Antibody variants against a HypC-family hydrogenase chaperone: a computational substitution series

The target is a HypC/HybG/HupF family hydrogenase formation chaperone from the Patescibacteria group, a family of small proteins that assist hydrogenase maturation. The site addressed here poses a mixed chemical problem. A loop rich in serine and threonine offers hydrogen bonds but little grease, neighbouring strands expose a tryptophan and a valine, and acidic and lysine side chains are scattered between them. An antibody must satisfy all three kinds of surface at once. Nothing described here has been tested at the bench: the structures are modelled, and each effect is judged from a structure prediction model's own rating of the interface.

Target sequence: MCIGVPGKVILIKGDTAKIEQNGHSHWVNVSSLTEKVKKGDYLLTYQDVAINKVSAKQAKEVLKLHNK
Starting antibody, heavy and light variable domains: VH: QVQLVQSGAEVKKPGSSVKVSCKASGGTFSNLIISWVRQAPGQGLEWMGRIIVVVGTTNYAQKFQGRVTITADESTSTAYMELSSLRSEDTAVYYCASRSIKPEESPSGLLIWGQGTMVTVSS VL: DIQMTQSPSSLSASVGDRVTITCRASQGIDIAVAWYQQKPGKAPKLLIYDASNLHTGVPSRFSGSGSGTDFTFTISSLQPEDIATYYCQQSAGTTYTFGGGTKVEIK

Predicted structure:
């Protein structure tokens, strides 16, 4: 399972969240997460499924690596 | 459109296990979230658990935790539900039901339902 | 698991009547509610998702509303073909839960 670029949650609708990654947005399913997802959270995803919620600090570190 | 076809009716003795299959066709199996829902005669719907196929993640209702196992076989596009330590109260129709992880493919509810599998547990 | 308390458990109404069914969640679930119709011997059928969105092909006399913990399903003018049992379902967490169901009959 590859670790993807973290996406910031901009909208939540049921068990789906719209995340923003690198200027693009798309829906991902969040039903595999045990923590409640809220706007502003950062998510790691795999094939449109959220696999982890990460801290803003962790998200910034991963984003530095991808923005090279 | 996705279609779900389930295995046939089963008669089981108390203490045994049952494994019901749910074969999907007409879509992308890995995009599915497949739930298992049962209904005892004259009773309401009872959600048992689900699998998110692409990641293999399963979650079970607390009532069934420890007795139910949901699996998926991508090579045959088939999901399975196995219920162990059967009791007479487990007599029910068992449904598989699905949605897609992709909102453009299905709404957020359980859109596609299998035909149901009657499981009878009697001594 | 999140509990869903559905009421009434049954009701009887005349053709043309407005029918209202409610569900209450044991905790806030935003709009993560679906409503299903089930006729005897058949699998349930999705009518409404995300609390208020009517699924394609479902007659417009069916509607849903609510957010948070309190949800309402309405049939604006009951028809003979609406005899069925109706269920709410929450999908907010990693586990889902159905309400107890409401059996709707025609007088």

In the starting model, heavy-chain Arg50 and Ile52 (CDR-H2) meet target Ser31 and Ser32, while Val54 and Val55 lie against Gln47 and Val49. In CDR-H3, Arg99 and Lys102 form salt bridges with Asp15 and Asp48, Ile101 contacts Asn29 and Val49, and Pro103 covers Trp27. The light chain contributes Gly28, Asp50 and Thr94, near Lys36, Lys13 and Thr34 respectively. This antibody is the first baseline.

The first variant carries two heavy-chain CDR-H2 substitutions, arginine 50 to glutamine and isoleucine 52 to glutamic acid. It is predicted to impair binding, so the baseline is unchanged. Arg50 hydrogen-bonds to both the side chain and the backbone of target Ser31, and Ile52 rests against Ser32; neither replacement settles into a reliable position. Placing a charge where a hydrophobic side chain sat may be part of the cost, though the two changes are not separated.

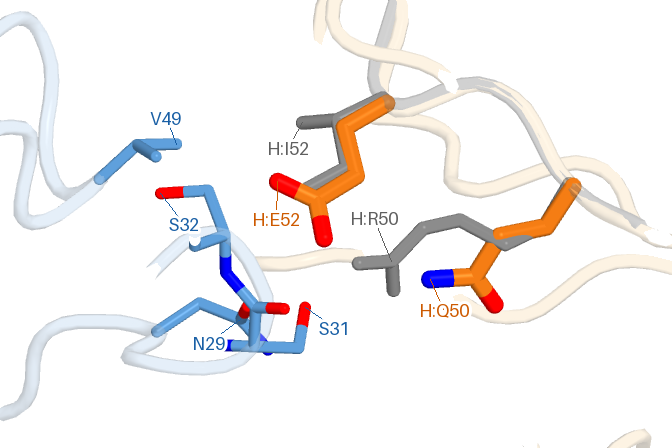
Heavy-chain arginine 50 to glutamine and isoleucine 52 to glutamic acid, laid onto the earlier design's pose near target Asn29, Ser31, Ser32 and Val49, with old side chains gray, new ones orange and target residues blue. In every panel, a dashed line is a polar contact in that particular model; the text follows the consensus of the predictions, so the two can differ.

The next variant pairs heavy lysine 102 to arginine (CDR-H3) with light threonine 94 to arginine (CDR-L3). It ranks about level with the baseline, which is retained. Lys102 bridges to target Asp48 and Thr94 touches Thr34, but the model gives no dependable placement for either arginine. The contacts therefore do not explain the result.

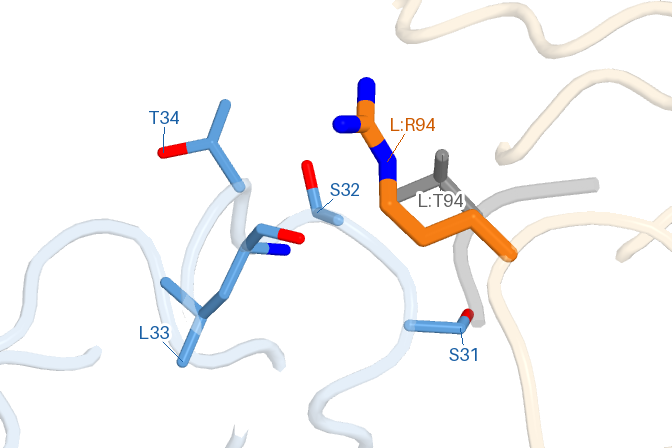
Light-chain threonine 94 to arginine near target Ser31, Ser32, Leu33 and Thr34.

Heavy threonine 57 to valine (CDR-H2) and light threonine 94 to aspartic acid (CDR-L3) are combined in another variant, which ranks worse; neither substitution is kept. Thr57 only grazes target Ser32, and Thr94 lies against Thr34. The new side chains are not placed with confidence. Valine lacks the hydroxyl that threonine can offer a polar serine, which may contribute, but the effect cannot be assigned to either position.

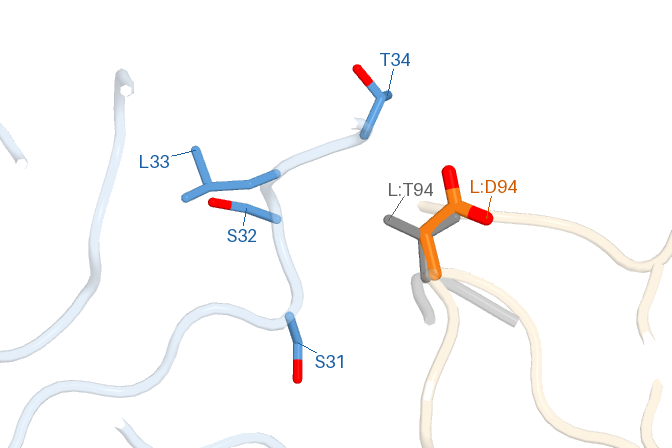
Light-chain threonine 94 to aspartic acid near target Ser31, Ser32, Leu33 and Thr34.

With heavy proline 103 to serine (CDR-H3) and light tyrosine 96 to serine (CDR-L3), the antibody is expected to be a weaker binder, and the baseline stands. Pro103 covers target Trp27, whereas Tyr96 makes only slight contact with Asp15 and Ser31. Both serines lack a trustworthy pose. A small polar side chain is probably a poorer partner for tryptophan than proline is, although the loss of the tyrosine may matter too.

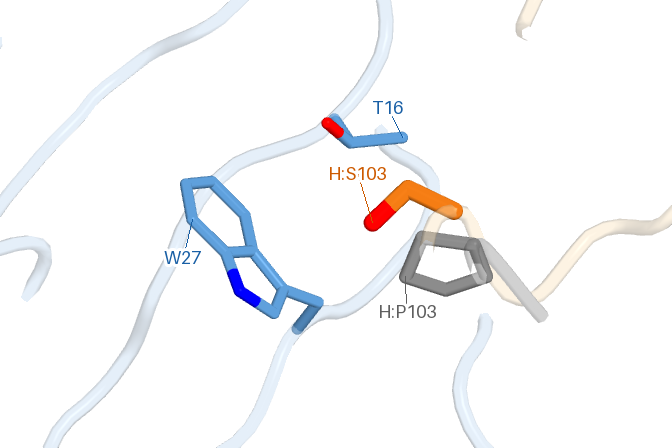
Heavy-chain proline 103 to serine near target Thr16 and Trp27.

Heavy arginine 50 to lysine and light threonine 94 to arginine come together in the following variant. It is predicted to improve binding, and both substitutions enter the baseline. Lys50 keeps a hydrogen bond to the side chain of target Ser31 but gives up the one to its backbone. Arg94 now rests against Ser31 rather than Thr34, and heavy Ile52 shifts from Ser32 to Ser31. The longer arginine may cover the polar loop better, but the pair does not show which change matters more.

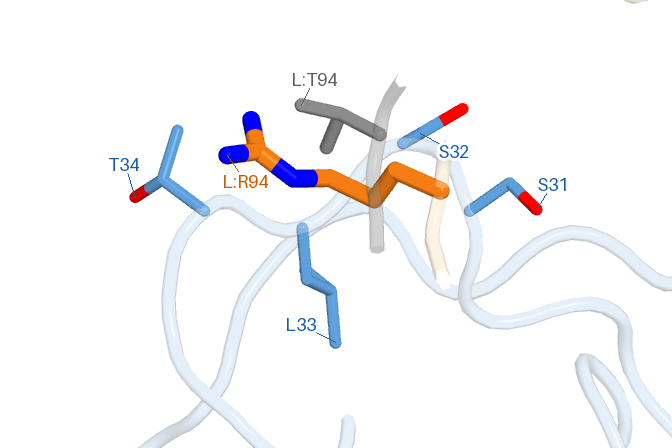
Light-chain threonine 94 to arginine near target Ser31, Ser32, Leu33 and Thr34.

The variant with heavy lysine 50 returned to arginine and heavy valine 53 to isoleucine, both in CDR-H2, is expected to reduce affinity; Lys50 and Val53 remain. Lys50 hydrogen-bonds to target Ser31, while Val53 has no lasting contact with the target. Neither new side chain is placed reliably. Lysine and arginine carry the same charge, so charge alone is unlikely to account for the difference.

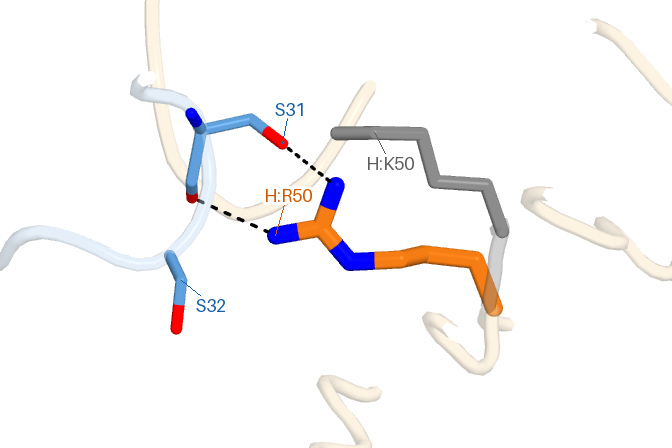
Heavy-chain lysine 50 to arginine near target Ser31 and Ser32.

A single substitution, light glycine 93 to phenylalanine in CDR-L3, ranks better and is carried forward. Gly93 has no side chain and only brushes target Asp15 and Ser31. Phe93 instead lies against Val30, Glu35 and Lys36. The gain plausibly comes from a large aromatic surface filling space that glycine leaves open, and no second change clouds that reading.

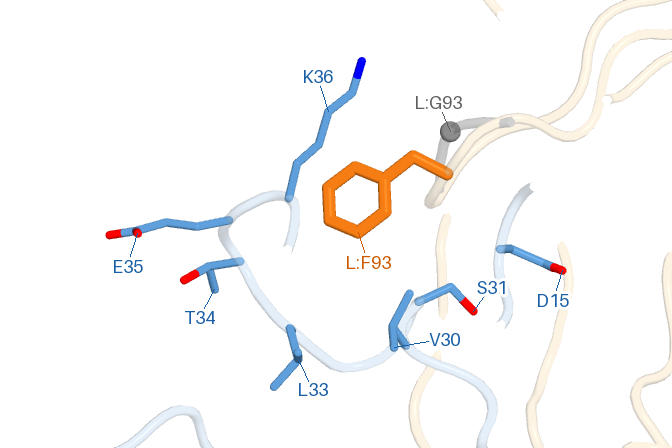
Light-chain glycine 93 to phenylalanine near target Asp15, Val30, Ser31, Leu33, Thr34, Glu35 and Lys36.

Heavy isoleucine 52 to leucine (CDR-H2) with heavy arginine 99 to threonine (CDR-H3) leaves predicted binding essentially unchanged, and the baseline is not updated. Leu52 moves from target Ser31 to Asn29 and Val49, where Ile101 also gains contact. Thr99 loses the salt bridge to Asp15, and light Ile31 leaves Lys13. The added hydrophobic contact may offset the lost charge pairing.

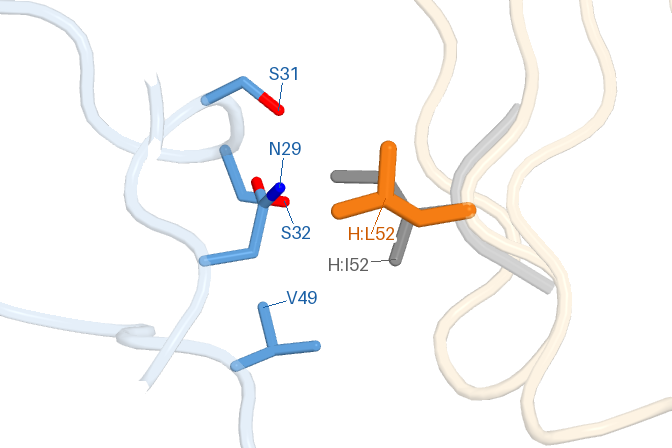
Heavy-chain isoleucine 52 to leucine near target Asn29, Ser31, Ser32 and Val49.

Heavy lysine 50 to arginine appears again, now beside light alanine 92 to serine (CDR-L3). This variant ranks far worse and is set aside. Arg50 actually gains a hydrogen bond, reaching both the backbone and the side chain of target Ser31, and heavy Ile101 gains Asn29. Meanwhile, light Ile31 loses Lys13, Ser91 loses its backbone pairing with Asp15, and Phe93 loses Val30. The extra bond apparently does not repay the loosened light-chain contacts.

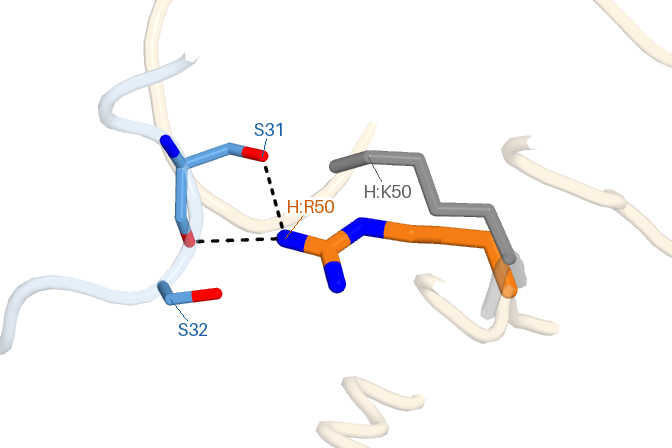
Heavy-chain lysine 50 to arginine near target Ser31 and Ser32.

Light phenylalanine 93 to glycine and light arginine 94 to serine, neighbours in CDR-L3, are predicted to impair binding together, so Phe93 and Arg94 stay. Gly93 merely skims target Ser31, abandoning Val30, Glu35 and Lys36, and Ser94 moves from Ser31 to Thr34. Heavy Thr57 also loses its hydrogen bond to Ser32. Loss of side-chain bulk is a likely cause, shared in unknown proportion between the two positions.

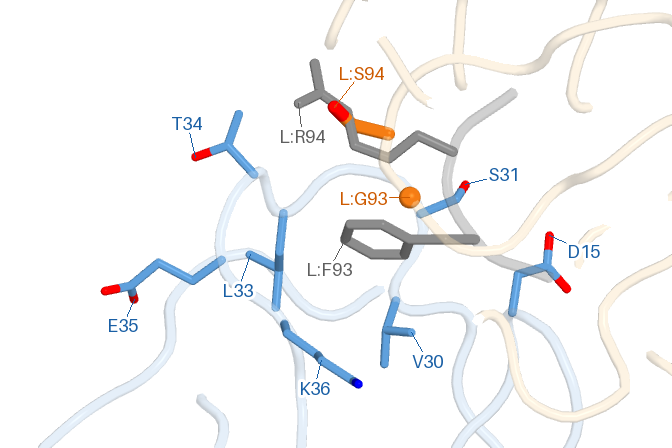
Light-chain phenylalanine 93 to glycine and arginine 94 to serine near target Asp15, Val30, Ser31, Leu33, Thr34, Glu35 and Lys36.

Heavy isoleucine 101 to threonine (CDR-H3) joins light phenylalanine 93 to glycine in a variant expected to be a weaker binder; the baseline holds. Thr101 makes firmer contact with target Val49 than Ile101 does, and heavy Ile33 and Val54 gain Asn29 and Val49. Phe93, however, gives up Val30, Glu35 and Lys36. Those losses probably outweigh the gains, in line with the benefit seen when phenylalanine was introduced alone.

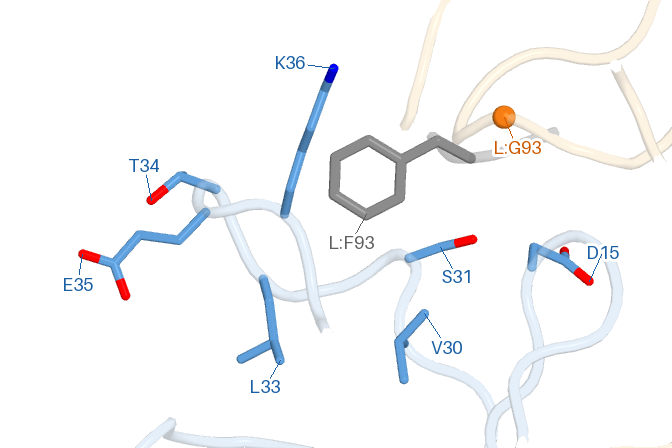
Light-chain phenylalanine 93 to glycine near target Asp15, Val30, Ser31, Leu33, Thr34, Glu35 and Lys36.

Light alanine 92 to serine, tested by itself, makes no appreciable difference to predicted affinity, and Ala92 is kept. Either residue lightly meets target Gly14 and Asp15. Heavy Ile101 gains Asn29, and light Arg94 gains a hydrogen bond to the backbone of Leu33, without a better rank. Since this substitution is neutral alone, arginine at heavy 50 is the likelier source of the earlier large loss in which both appeared.

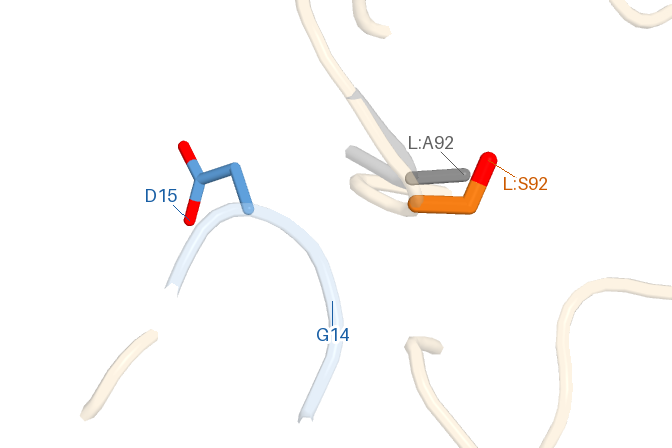
Light-chain alanine 92 to serine near target Gly14 and Asp15.

Combining heavy valine 55 to proline (CDR-H2) with light tyrosine 96 to glutamic acid (CDR-L3) gives a variant that ranks far worse, and the baseline remains in place. Val55 lies against target Val49, and Tyr96 hydrogen-bonds to Asp15. Neither replacement has a dependable pose. Glutamic acid would bring a negative charge towards the acidic Asp15, a plausible source of repulsion, but the proline may be just as responsible.

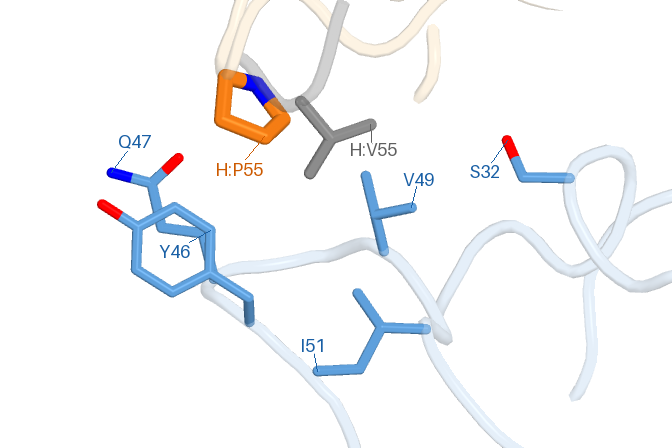
Heavy-chain valine 55 to proline near target Ser32, Tyr46, Gln47, Val49 and Ile51.

Heavy threonine 57 to asparagine (CDR-H2) plus light serine 91 to valine (CDR-L3) is expected to reduce affinity, and neither change is adopted. Asn57 preserves the hydrogen bond to target Ser32, and Val91 preserves the backbone pairing with Asp15. Light Gln27 even gains a hydrogen bond to Lys36. The losses lie elsewhere: heavy Ile52 leaves Ser31, light Ile31 leaves Lys13, and Phe93 leaves Val30. Why these substitutions would cause that is not evident from the contacts.

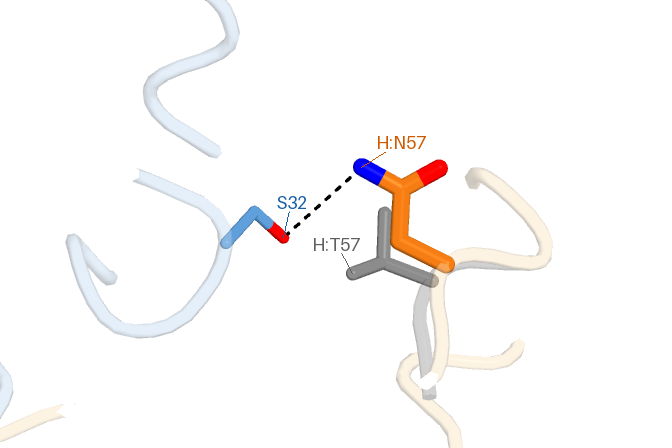
Heavy-chain threonine 57 to asparagine near target Ser32.

Light arginine 94 to threonine, made alone, ranks far worse than the baseline, which keeps its arginine. Thr94 meets target Ser32 and Thr34 instead of Ser31. On the heavy chain, Lys50 trades its hydrogen bond to the Ser31 side chain for one to the backbone, and Thr57 loses its bond to Ser32. The shorter, uncharged side chain probably supports this loop less well; here the effect belongs to position 94 alone.

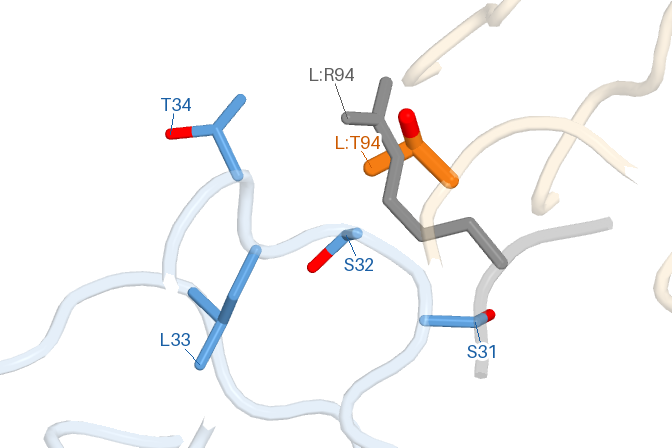
Light-chain arginine 94 to threonine near target Ser31, Ser32, Leu33 and Thr34.

The variant with heavy proline 103 to leucine (CDR-H3) and light alanine 92 to serine is predicted to improve binding, and both substitutions join the baseline. Leu103 rests against target Thr16, where Pro103 had covered Trp27; Ser92 still touches Gly14 and Asp15 only lightly. Because serine 92 is neutral by itself, the larger hydrophobic leucine is the probable contributor, although the two could cooperate.

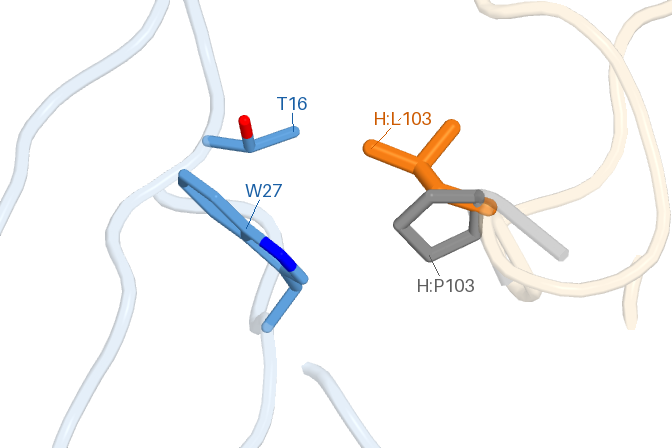
Heavy-chain proline 103 to leucine near target Thr16 and Trp27.

Heavy valine 53 to proline (CDR-H2) and heavy isoleucine 101 to leucine (CDR-H3) together rank better, and both are adopted. Position 53 has no steady target contact before or after. Leu101 lies against target Asn29 as well as Val49, Leu103 now reaches Trp27, and light Ser92 gains a backbone hydrogen bond with Asp15. Some contacts to Ser31 disappear, including those of heavy Ile52 and Asn59. Better hydrophobic contact from Leu101 is the more visible explanation, but proline 53 is not excluded.

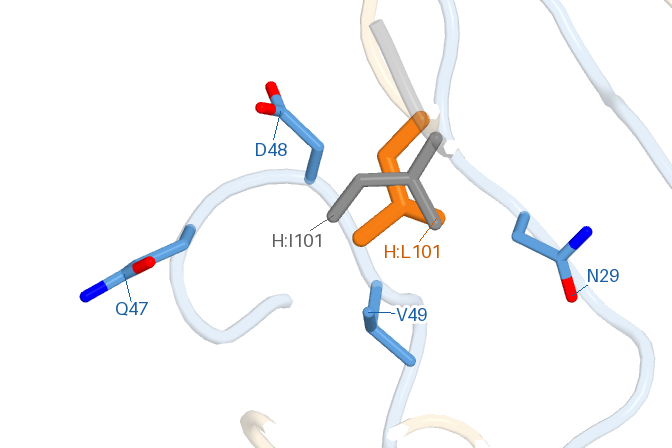
Heavy-chain isoleucine 101 to leucine near target Asn29, Gln47, Asp48 and Val49.

This last baseline is the best design overall and is predicted to bind far better than the starting antibody. It carries heavy Lys50, Pro53, Leu101 and Leu103, and light Ser92, Phe93 and Arg94.

Final antibody, heavy and light variable domains: VH: QVQLVQSGAEVKKPGSSVKVSCKASGGTFSNLIISWVRQAPGQGLEWMGKIIPVVGTTNYAQKFQGRVTITADESTSTAYMELSSLRSEDTAVYYCASRSLKLEESPSGLLIWGQGTMVTVSS VL: DIQMTQSPSSLSASVGDRVTITCRASQGIDIAVAWYQQKPGKAPKLLIYDASNLHTGVPSRFSGSGSGTDFTFTISSLQPEDIATYYCQQSSFRTYTFGGGTKVEIK

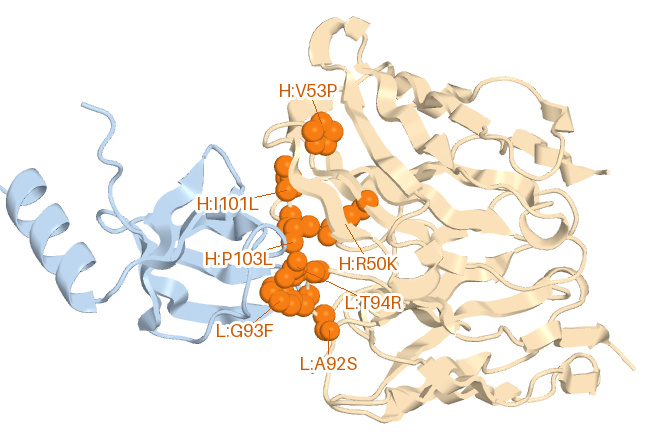
The whole final complex, with the target pale blue, the antibody pale orange, and the side chains that differ from the start shown as orange spheres.

What this target wants, as far as the predictions favor anything, is a different chemistry for each part of the site. Around the polar loop, light position 93 favors a large aromatic residue against Val30, Glu35 and Lys36; this is supported by a substitution made alone, and glycine ranks worse in both combinations that restore it. Light position 94 favors arginine once lysine 50 and phenylalanine 93 are present, since threonine alone is strongly unfavorable there. Arginine 94 gave no benefit in its first pairing, so its value may depend on context. Heavy position 50 favors lysine near Ser31; glutamine and arginine rank worse, though always in company.

Over the strands, the predictions favor hydrophobic side chains in CDR-H3: leucine at 101 facing Asn29 and Val49, and leucine at 103 facing Thr16 and Trp27. Serine at 103 looks unfavorable, with its partner change leaving some doubt. Heavy position 52 appears to accept isoleucine or leucine, while glutamic acid is best avoided. Keeping heavy Val55 and Thr57 is the safer choice, although their replacements were tested only in pairs.

Near Asp15, light Tyr96 seems worth keeping and an acidic replacement is a poor prospect, again from paired changes. Light position 92 tolerates alanine or serine. The heavy Arg99 salt bridge to Asp15 may be less essential than it looks, since its loss alongside leucine 52 left the prediction level. More generally, an added hydrogen bond does not guarantee a better predicted interface if contacts elsewhere loosen.